The site on this helix-turn-helix protein from Sphingobacteriaceae posed a mixed chemical problem. Prolines and other nonpolar side chains lay among asparagines, charged residues and exposed backbone, and a binder had to cover the greasy parts without stranding the polar ones. All structures and binding effects here were predicted, not measured, and may be mistaken.

Target: MIKIAIHHKISAYGKTVRRMGKDRRLMATHISLFTALFVQWQRNNFISPFPVTRKELMAYSRIASVATYHKCIRELDEFGYIRYYPSYHPTKGSLVDWPEDADENRSTDRLR

Starting nanobody: EVQLVESGGGLVQAGGSLRLSCVASGIIIEDNQMAWYRQPPGNERDWVATILADITVYADSVKGRFTVSRDNAKNTLYLQMNSLEPEDTATYYCWDHNNNIWGQGTLVTVSS

Here is the predicted structure of the unmutated complex.
């Protein structure tokens, strides 16, 4: 049964959202897209990796521009907030997974 | 009716290799998001790997050692496990995300 792992991942999501509020690299669109990802995860019974489509994510995040969507999802991946696996298949969705603890270091705004 | 039957488990020495198979009926594996999970003795079921279209995703603990693949002609999902360690000891399960169907599992024991 995977219920305990799901509870841990939901808690980790909430912790990550608090960190995003302090990350100066992020815009409101990154935060709205991260919320849209939660909705897709919930629709997939909180199983990860979970499938996503550009159409659904743009609708839930209220991102109107395809260019902005691609920038935001790429940056969420680059900054370590998600692991994004784009599909090259014309009709299949992409996959998103949540990062492991080591990936969280990339999402932290660090002073040297 | 959807059925998944795993096989290929057994006893293997640390550093060894093993290939698991999951034969499916009632679905076409190529069309679905398929996964491998494992349940170590006395622990919760953990995600191992996912395949969707040409996307493969691995848990960090198995990345570089395990490879998921499928043979569409045989409607069979594979998990190639290399460089096995005692902590890989578990019952391994095949899972169909689209229908939420599990196989019965196959036991893998890695001795030191």
């Amino acid at each position: 049964m995977i219920k305990i792992a799901i509870h841990h991942k939901i808690s980790a999501y909430g912790k990550t959202v608090r960190r995003m509020g302090k990350d100066r690299r992020l815009m409101a669109t990154h935060i709205s897209l991260f919320t849209a990802l939660f909705v897709q995860w919930q629709r997939n019974n909180f199983i990860s990796p979970f499938p996503v489509t550009r159409k659904e994510l743009m609708a839930y995040s209220r991102i109107a521009s395809v260019a902005t969507y691609h920038k935001c999802i790429r940056e969420l991946d680059e900054f370590g907030y998600i692991r994004y696996y784009p599909s090259y298949h014309p009709t299949k969705g992409s996959l998103v997974d949540w990062p492991e603890d080591a990936d969280e270091n990339r999402s932290t705004d660090r002073l040297r | 009716e959807v059925q998944l039957v795993e096989s290929g488990g057994g006893l293997v020495q640390a550093g060894g290799s093993l290939r698991l198979s999951c034969v499916a009926s009632g679905i076409i594996i190529e069309d679905n998001q398929m996964a491998w999970y494992r349940q170590p003795p006395g622990n919760e079921r953990d995600w191992v790997a996912t395949i969707l279209a040409d996307i493969t995703v691995y848990a960090d603990s198995v990345k570089g050692r395990f490879t998921v693949s499928r043979d569409n002609a045989k409607n069979t999902l594979y998990l190639q496990m290399n460089s096995l360690e005692p902590e890989d000891t578990a019952t391994y399960y095949c899972w169909d995300h689209n229908n939420n169907i599990w196989g019965q599992g196959t036991l893998v024991t890695v001795s030191s």

Numbering is sequential along each chain, with no antibody scheme. At the start, the binder's CDR2 lay against target Pro49 and the stretch from Tyr85 to Leu95, CDR1 reached the Pro49 backbone, and CDR3 met target Asn44 and Ile47. Each trial was built on and compared with the best design so far, called the reference. Edited residues always belong to the binder.

## Trial 1: Asp31→Tyr, Leu52→Tyr, Ile55→Gln

Asp31 in CDR1 grazed target Lys92. In CDR2, Leu52 rested on target Leu95, and Ile55 covered Tyr85, Pro86, Ser87, Ser94 and Leu95. The predicted effect of these edits on binding was negative. No reliable pose emerged. Making the well-packed Ile55 polar was a plausible cause, though it was never tested alone.

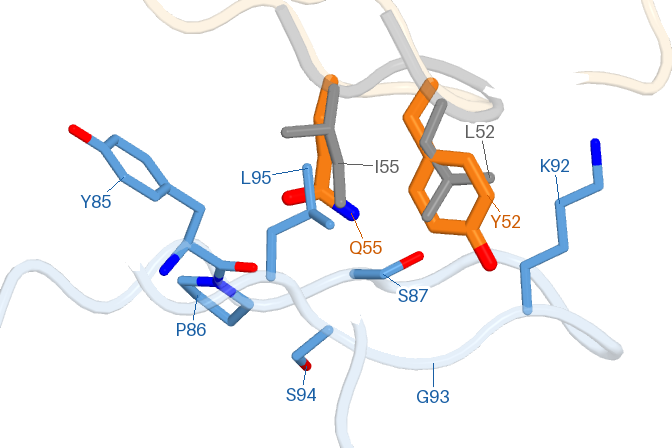
Ile55→Gln and Leu52→Tyr near target Tyr85, Ser94 and Leu95, with old side chains gray, new ones orange and target residues blue. These views use one predicted model apiece and draw its polar contacts as dashes; the text goes by what most predictions agree on, which may be fewer bonds.

## Trial 2: Gln33→Tyr

Gln33 in CDR1 hydrogen-bonded to the backbone of target Pro49. Versus the reference, the variant was predicted to bind far better, and it became the new reference. Tyr33 kept that bond while packing against target Ile47, Pro49, Pro51 and Leu95, and binder Asp54 gained a hydrogen bond to the target's Tyr88 backbone. The ring probably helped by covering nonpolar surface without sacrificing the polar contact.

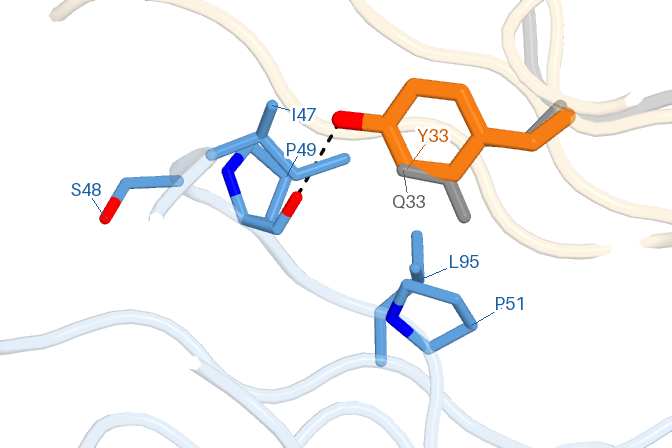
Gln33→Tyr among target Ile47, Pro49, Pro51 and Leu95.

## Trial 3: Val57→Ile

Val57 in CDR2 sat against target Pro49 and Tyr85. Binding-wise, the modelled variant was badly impaired. Ile57 kept both contacts and added target Leu95, but binder Asp54 lost its bond to target Tyr88, and binder Ile55 left target Ser94. Even one extra carbon may have pushed the neighbouring loop out of place.

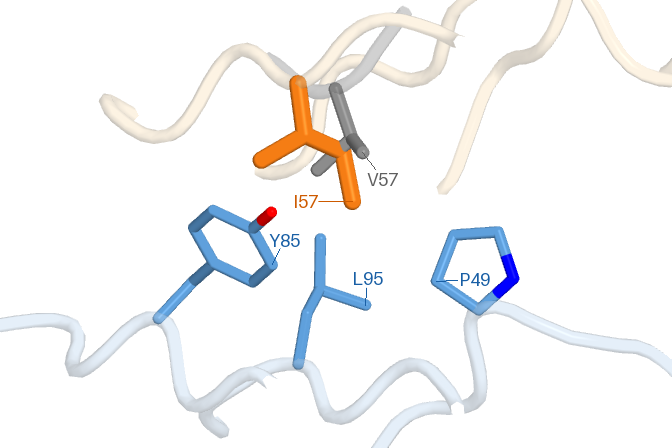
Val57→Ile beside target Pro49, Tyr85 and Leu95.

## Trial 4: Leu52→Trp, Ala53→Gly, Val57→Ile

In CDR2, Leu52 touched target Leu95, Ala53 met target Lys92, and Val57 met target Pro49 and Tyr85. With these edits made, predicted binding went down sharply. Trp52 added target Pro51, Lys92 and a hydrogen bond to the Gly93 backbone, whereas Gly53 only brushed the surface. Ile57 again reached target Leu95 and, having been harmful alone, was the leading suspect.

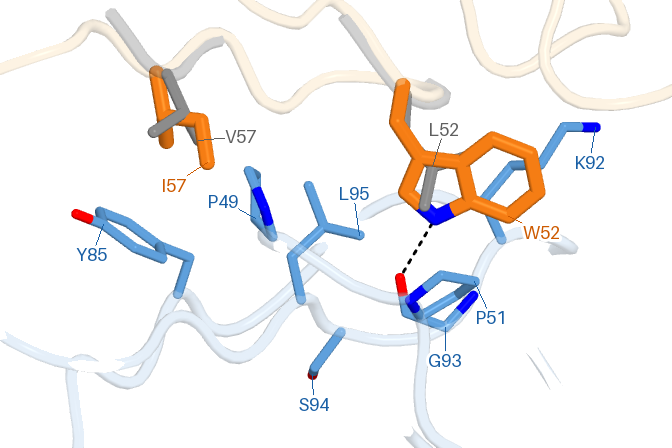
Leu52→Trp and Val57→Ile with target Pro49, Pro51, Tyr85, Gly93 and Leu95.

## Trial 5: Leu52→Ser, Asp54→Met, Val57→Leu

Asp54 in CDR2 hydrogen-bonded to target Ser87 and the Tyr88 backbone, while binder Leu52 and Val57 together covered target Leu95, Pro49 and Tyr85. The edits likely made a much looser binder than the reference, according to the prediction. The variant could not be placed with confidence. Losing polar bonds and reshaping nonpolar contacts could both have contributed.

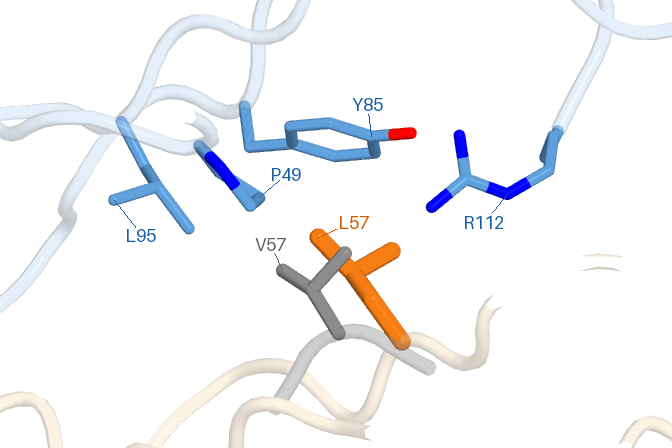
Val57→Leu near target Pro49, Tyr85 and Leu95.

## Trial 6: Tyr33→Phe, Ala53→Gln, Val57→Tyr

Tyr33 covered the patch around target Pro49 and bonded to its backbone, Ala53 touched target Lys92, and Val57 met target Pro49 and Tyr85. The computed effect on binding was strongly negative. With no dependable pose, the missing hydroxyl at 33 and the added bulk at 57 remained only candidate explanations.

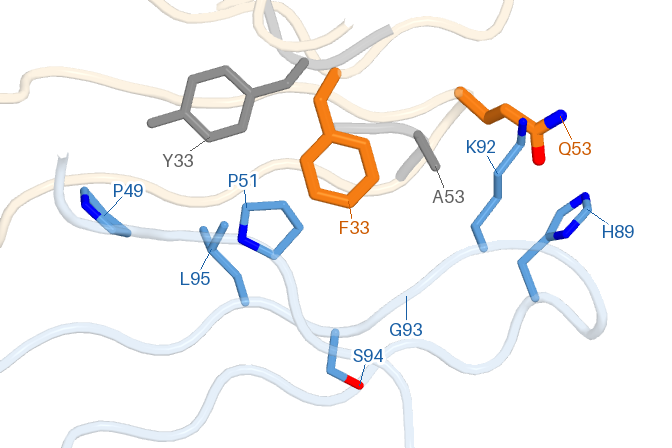
Tyr33→Phe and Ala53→Gln with target Pro49, Pro51, His89 and Lys92.

## Trial 7: Tyr33→Gln, Leu52→Tyr, His97→Gln

Tyr33 lay over the target's Pro49 patch and Leu52 on target Leu95. His97 in CDR3 hydrogen-bonded to target Asn44 and packed against it and Ile47. Versus the reference, the variant was expected to bind far worse. Both glutamines kept the hydrogen bonds but lost the packing, while Tyr52 added target Pro51 and Lys92. This suggested that hydrogen bonds alone could not replace the rings.

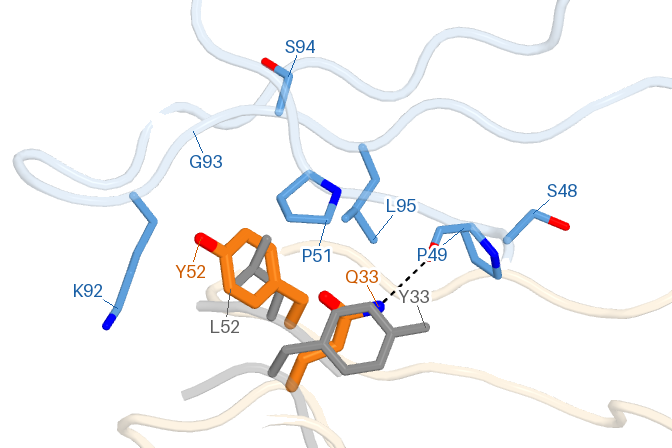
Tyr33→Gln and Leu52→Tyr near target Pro49, Pro51, Lys92 and Leu95.

## Trial 8: Leu52→Trp

Leu52 contacted only target Leu95. Binding-wise, the variant was predicted to be essentially unchanged, so the reference stayed. Trp52 added target Pro51 and Lys92 and bonded to the Gly93 backbone, but binder His97 lost its hold on target Asn44. The gain in one loop may have been cancelled in another.

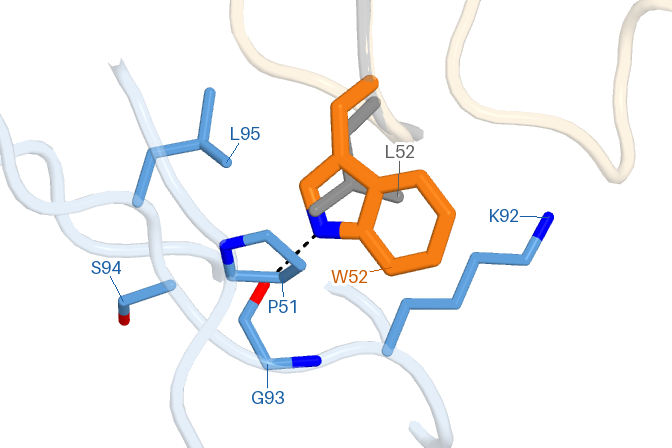
Leu52→Trp beside target Pro51, Lys92, Gly93 and Leu95.

## Trial 9: Asp31→Leu, Leu52→Thr, Asp54→Pro

In this reference, Asp31 formed a salt bridge with target Lys92, Leu52 touched target Leu95, and Asp54 bonded to target Ser87 and Tyr88. When all three were replaced, computed binding fell steeply. The pose was too uncertain to read. Removing both carboxylates probably cost polar contacts, and proline may also have distorted CDR2.

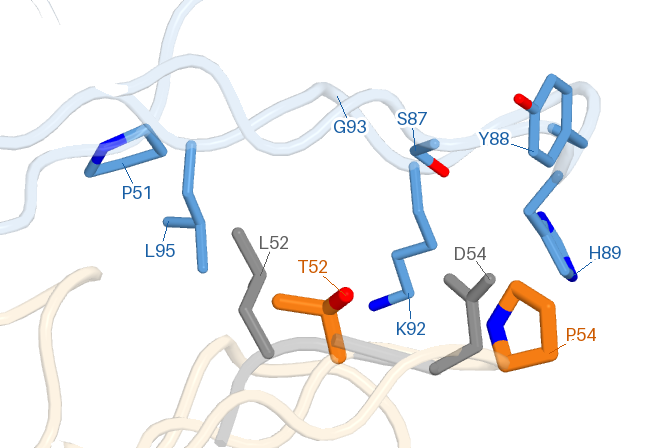
Asp54→Pro and Leu52→Thr with target Ser87, Tyr88, Lys92 and Leu95.

## Trial 10: His97→Asn

His97 leaned on target Asn44 and Ile47 and hydrogen-bonded to the former. This edit was predicted to make the binder much looser than the reference. Asn97 retained the bond but none of the packing, and binder Tyr33 also lost target Ile47. The imidazole therefore seemed to matter as a packing surface, beyond its hydrogen bond.

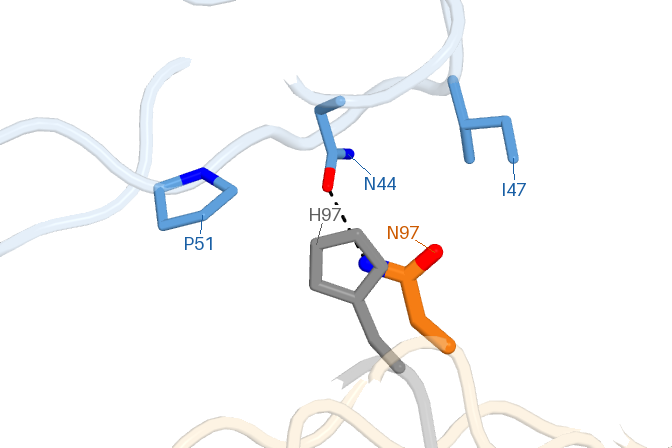
His97→Asn near target Asn44, Ile47 and Pro51.

## Trial 11: Tyr33→Phe, Ala53→Val, Trp95→His

Tyr33 held the target's Pro49 patch, Ala53 touched target Lys92, and Trp95 in CDR3 rested on target Ile47. The effect on modelled binding was negative. The pose shifted, leaving Phe33 on target Phe50, Pro51 and Leu95 with no backbone bond. Val53 added target His89, and His95 kept its partner. The lost hydroxyl may have let the binder slide, although no edit was isolated.

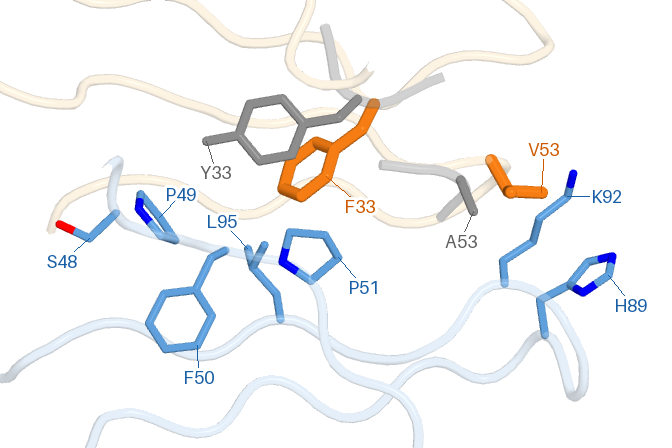
Tyr33→Phe and Ala53→Val with target Pro49, Phe50, Pro51, His89 and Lys92.

## Trial 12: Asp54→Ser, Val57→Trp, His97→Trp

Asp54 engaged target Ser87 and Tyr88, Val57 met target Pro49 and Tyr85, and His97 met target Asn44 and Ile47. Versus the reference, this variant bound worse in the prediction. It adopted a different pose, with Trp57 on target Pro49, Trp97 on target Pro51 and Ser54 hardly engaged. The large indoles perhaps did not fit the earlier arrangement.

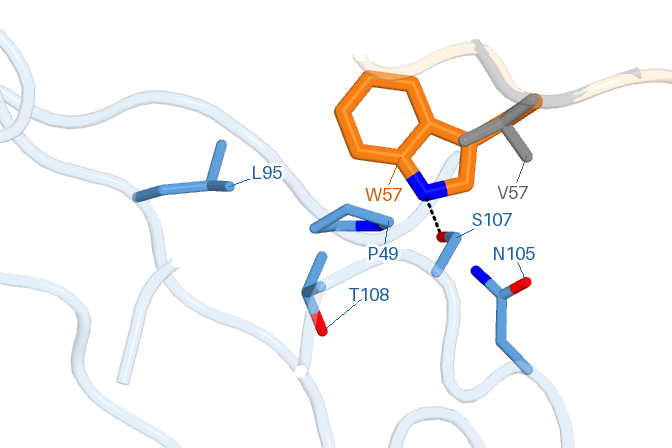
Val57→Trp near target Pro49 and Leu95, with the old binder laid onto the new pose.

## Trial 13: Met34→Leu, Leu52→Trp, Asn100→Gln

Leu52 touched target Leu95, while Met34 in CDR1 and Asn100 in CDR3 had no lasting contact with the target. Binding-wise, the variant was predicted to be improved, and all three edits entered the reference.

Trp52 again packed against target Pro51, Lys92 and Leu95 and bonded to the Gly93 backbone. Gln100, one carbon longer than asparagine, hydrogen-bonded to target Asn45, while Leu34 stayed out of steady contact. Since Trp52 alone had been neutral, the gain apparently needed at least one companion edit. The new bond was a plausible contributor, but an indirect effect of Leu34 could not be excluded.

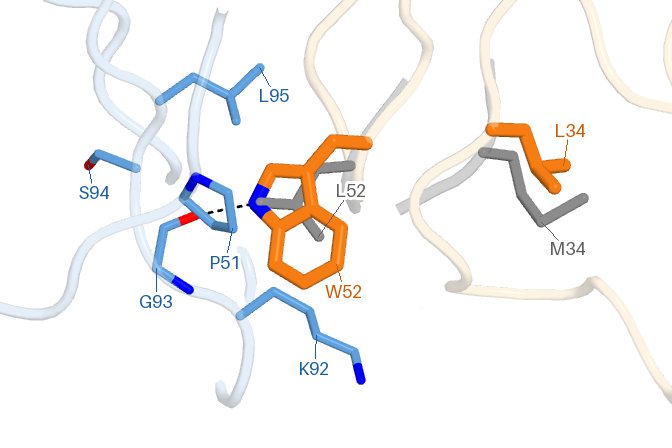
Leu52→Trp and Met34→Leu with target Pro51, Lys92, Gly93 and Leu95.

## Trial 14: Tyr33→Gln

Tyr33 still covered target Ile47, Pro49, Pro51 and Leu95 and bonded to the Pro49 backbone. With glutamine put back, predicted binding dropped a long way. Only the hydrogen bond survived at this position. That mirrored trial 2 and implied that nearby binder Trp52 could not stand in for the tyrosine ring.

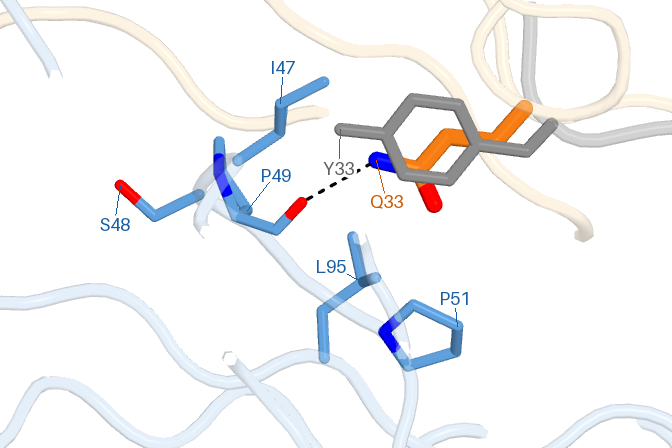
Tyr33→Gln among target Ile47, Pro49, Pro51 and Leu95.

## Trial 15: Tyr33→Val, Ala53→Val, Asp54→Glu

Tyr33 occupied the target's Pro49 patch, Ala53 touched target His89 and Lys92, and Asp54 bonded to target Ser87 and Tyr88. Relative to the reference, these edits gave what was expected to be a far looser binder. The pose shifted, and neither Val33 nor Glu54 held a stable contact, though Val53 kept target Lys92. Valine was probably too short at 33, and glutamate perhaps too long at 54.

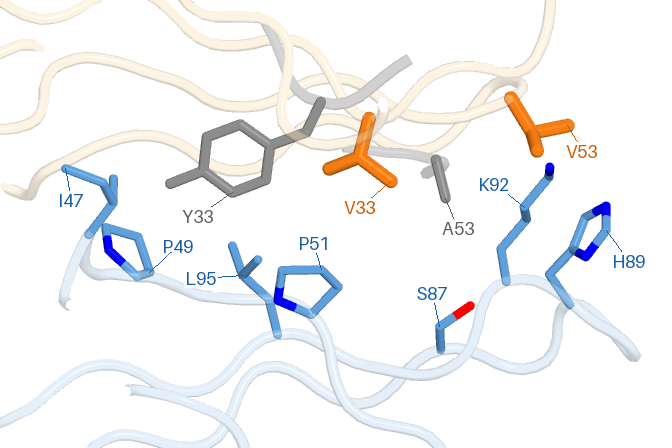
Tyr33→Val and Ala53→Val near target Pro49, Pro51, His89 and Lys92.

## Trial 16: Thr50→Ile

Thr50 in CDR2 rested against target Pro49. The predicted effect of the edit on binding was strongly negative. Ile50 kept that contact, but binder Val57 lost target Pro49 and binder Tyr33 lost target Ile47. The larger side chain may have held its neighbours off the surface.

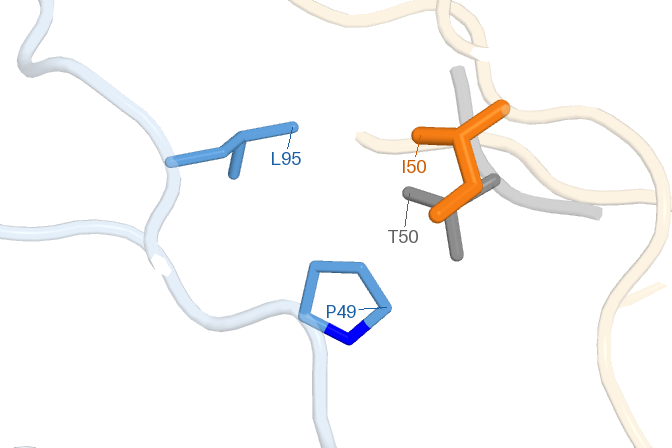
Thr50→Ile beside target Pro49 and Leu95.

## Trial 17: Val57→Glu

Val57 lay against the rings of target Pro49 and Tyr85. Versus the reference, the variant was computed to bind far worse. No trustworthy pose was found, but a longer, charged side chain would probably have had to shed water at this nonpolar spot for little in return.

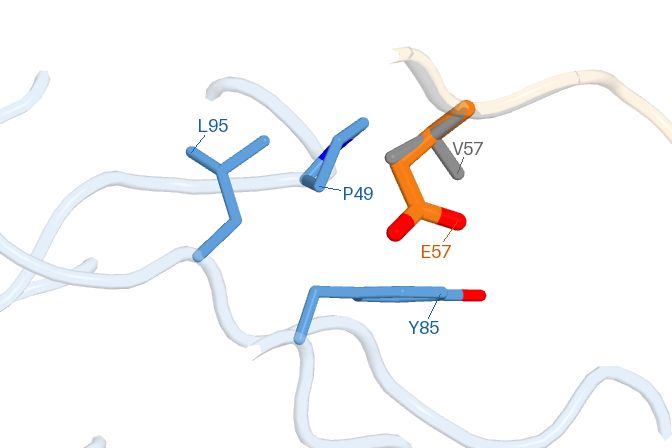
Val57→Glu near target Pro49, Tyr85 and Leu95, with the variant laid onto the earlier design's pose.

## Trial 18: Tyr33→Leu, Trp52→Tyr, His97→Asn

Tyr33 held the target's Pro49 patch, Trp52 engaged target Pro51, Lys92, Gly93 and Leu95, and His97 met target Asn44 and Ile47. Binding-wise, the modelled variant was severely impaired. In a shifted pose, Tyr52 reproduced the tryptophan's contacts, but Leu33 kept only target Pro51 and Leu95, and Asn97 lost target Ile47. Positions 33 and 97 were the likelier causes, given their single-edit results.

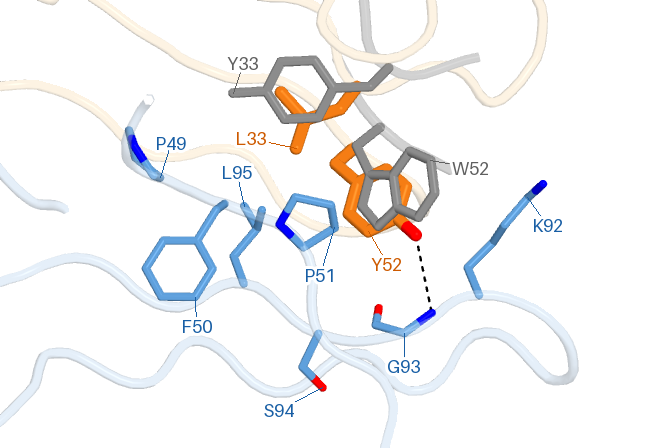
Trp52→Tyr and Tyr33→Leu with target Pro49, Pro51, Gly93 and Leu95.

## Trial 19: Asp31→Pro, Tyr33→His, Val57→Ile

Asp31 touched target Lys92, Tyr33 covered the target's Pro49 patch, and Val57 met target Pro49 and Tyr85. Once these edits were made, expected binding went down heavily. Pro31 kept its partner, but His33 only skimmed the patch, Ile57 lost target Pro49, and binder Trp52 lost its backbone bond. The smaller ring and the previously harmful Ile57 probably both contributed.

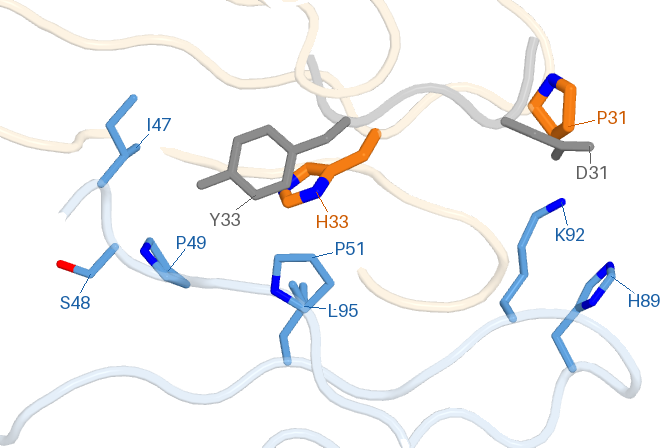
Tyr33→His and Asp31→Pro near target Pro49, Pro51, Lys92 and Leu95.

## The resulting design and what the target favored

The best design came from trial 13 and carried Gln33→Tyr, Met34→Leu, Leu52→Trp and Asn100→Gln. It was predicted to bind far better than the start, with moderate confidence in the modelled interface.

Final nanobody: EVQLVESGGGLVQAGGSLRLSCVASGIIIEDNYLAWYRQPPGNERDWVATIWADITVYADSVKGRFTVSRDNAKNTLYLQMNSLEPEDTATYYCWDHNNQIWGQGTLVTVSS

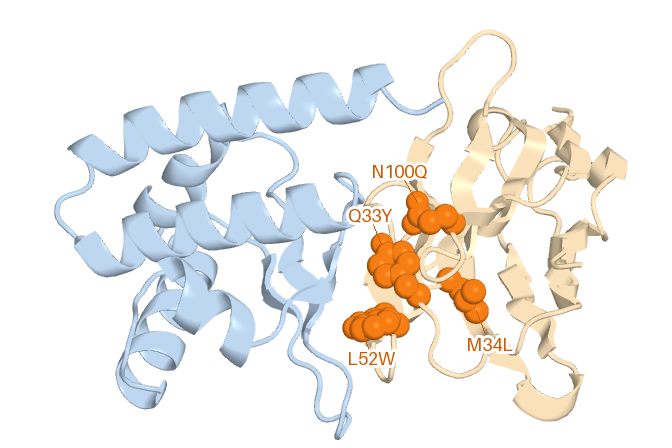
The whole final complex, with the target pale blue, the binder pale orange and side chains that differ from the start as orange spheres.

The predictions favored side chains that combined packing with a hydrogen bond. The clearest was binder Tyr33, which covered target Ile47, Pro49, Pro51 and Leu95 while bonding to the backbone. Binder His97 did a similar job at target Asn44 and Ile47. At both positions, an amide that kept only the bond fared much worse.

Next to target Pro49, they favored compact residues, Thr50 and Val57. Binder position 52 accepted leucine or tryptophan, with tryptophan part of a gain only alongside Leu34 and Gln100. Keeping the binder's nonpolar Ile55 and hydrogen-bonding Asp54 also looked sensible, though both were changed only in combinations.

The changes to avoid, by these predictions, were removing the rings at 33 or 97, enlarging 50 or 57 even modestly, and placing a negative charge at 57. Extra contacts at one position were no assurance of better predicted binding when other parts of the binder lost theirs.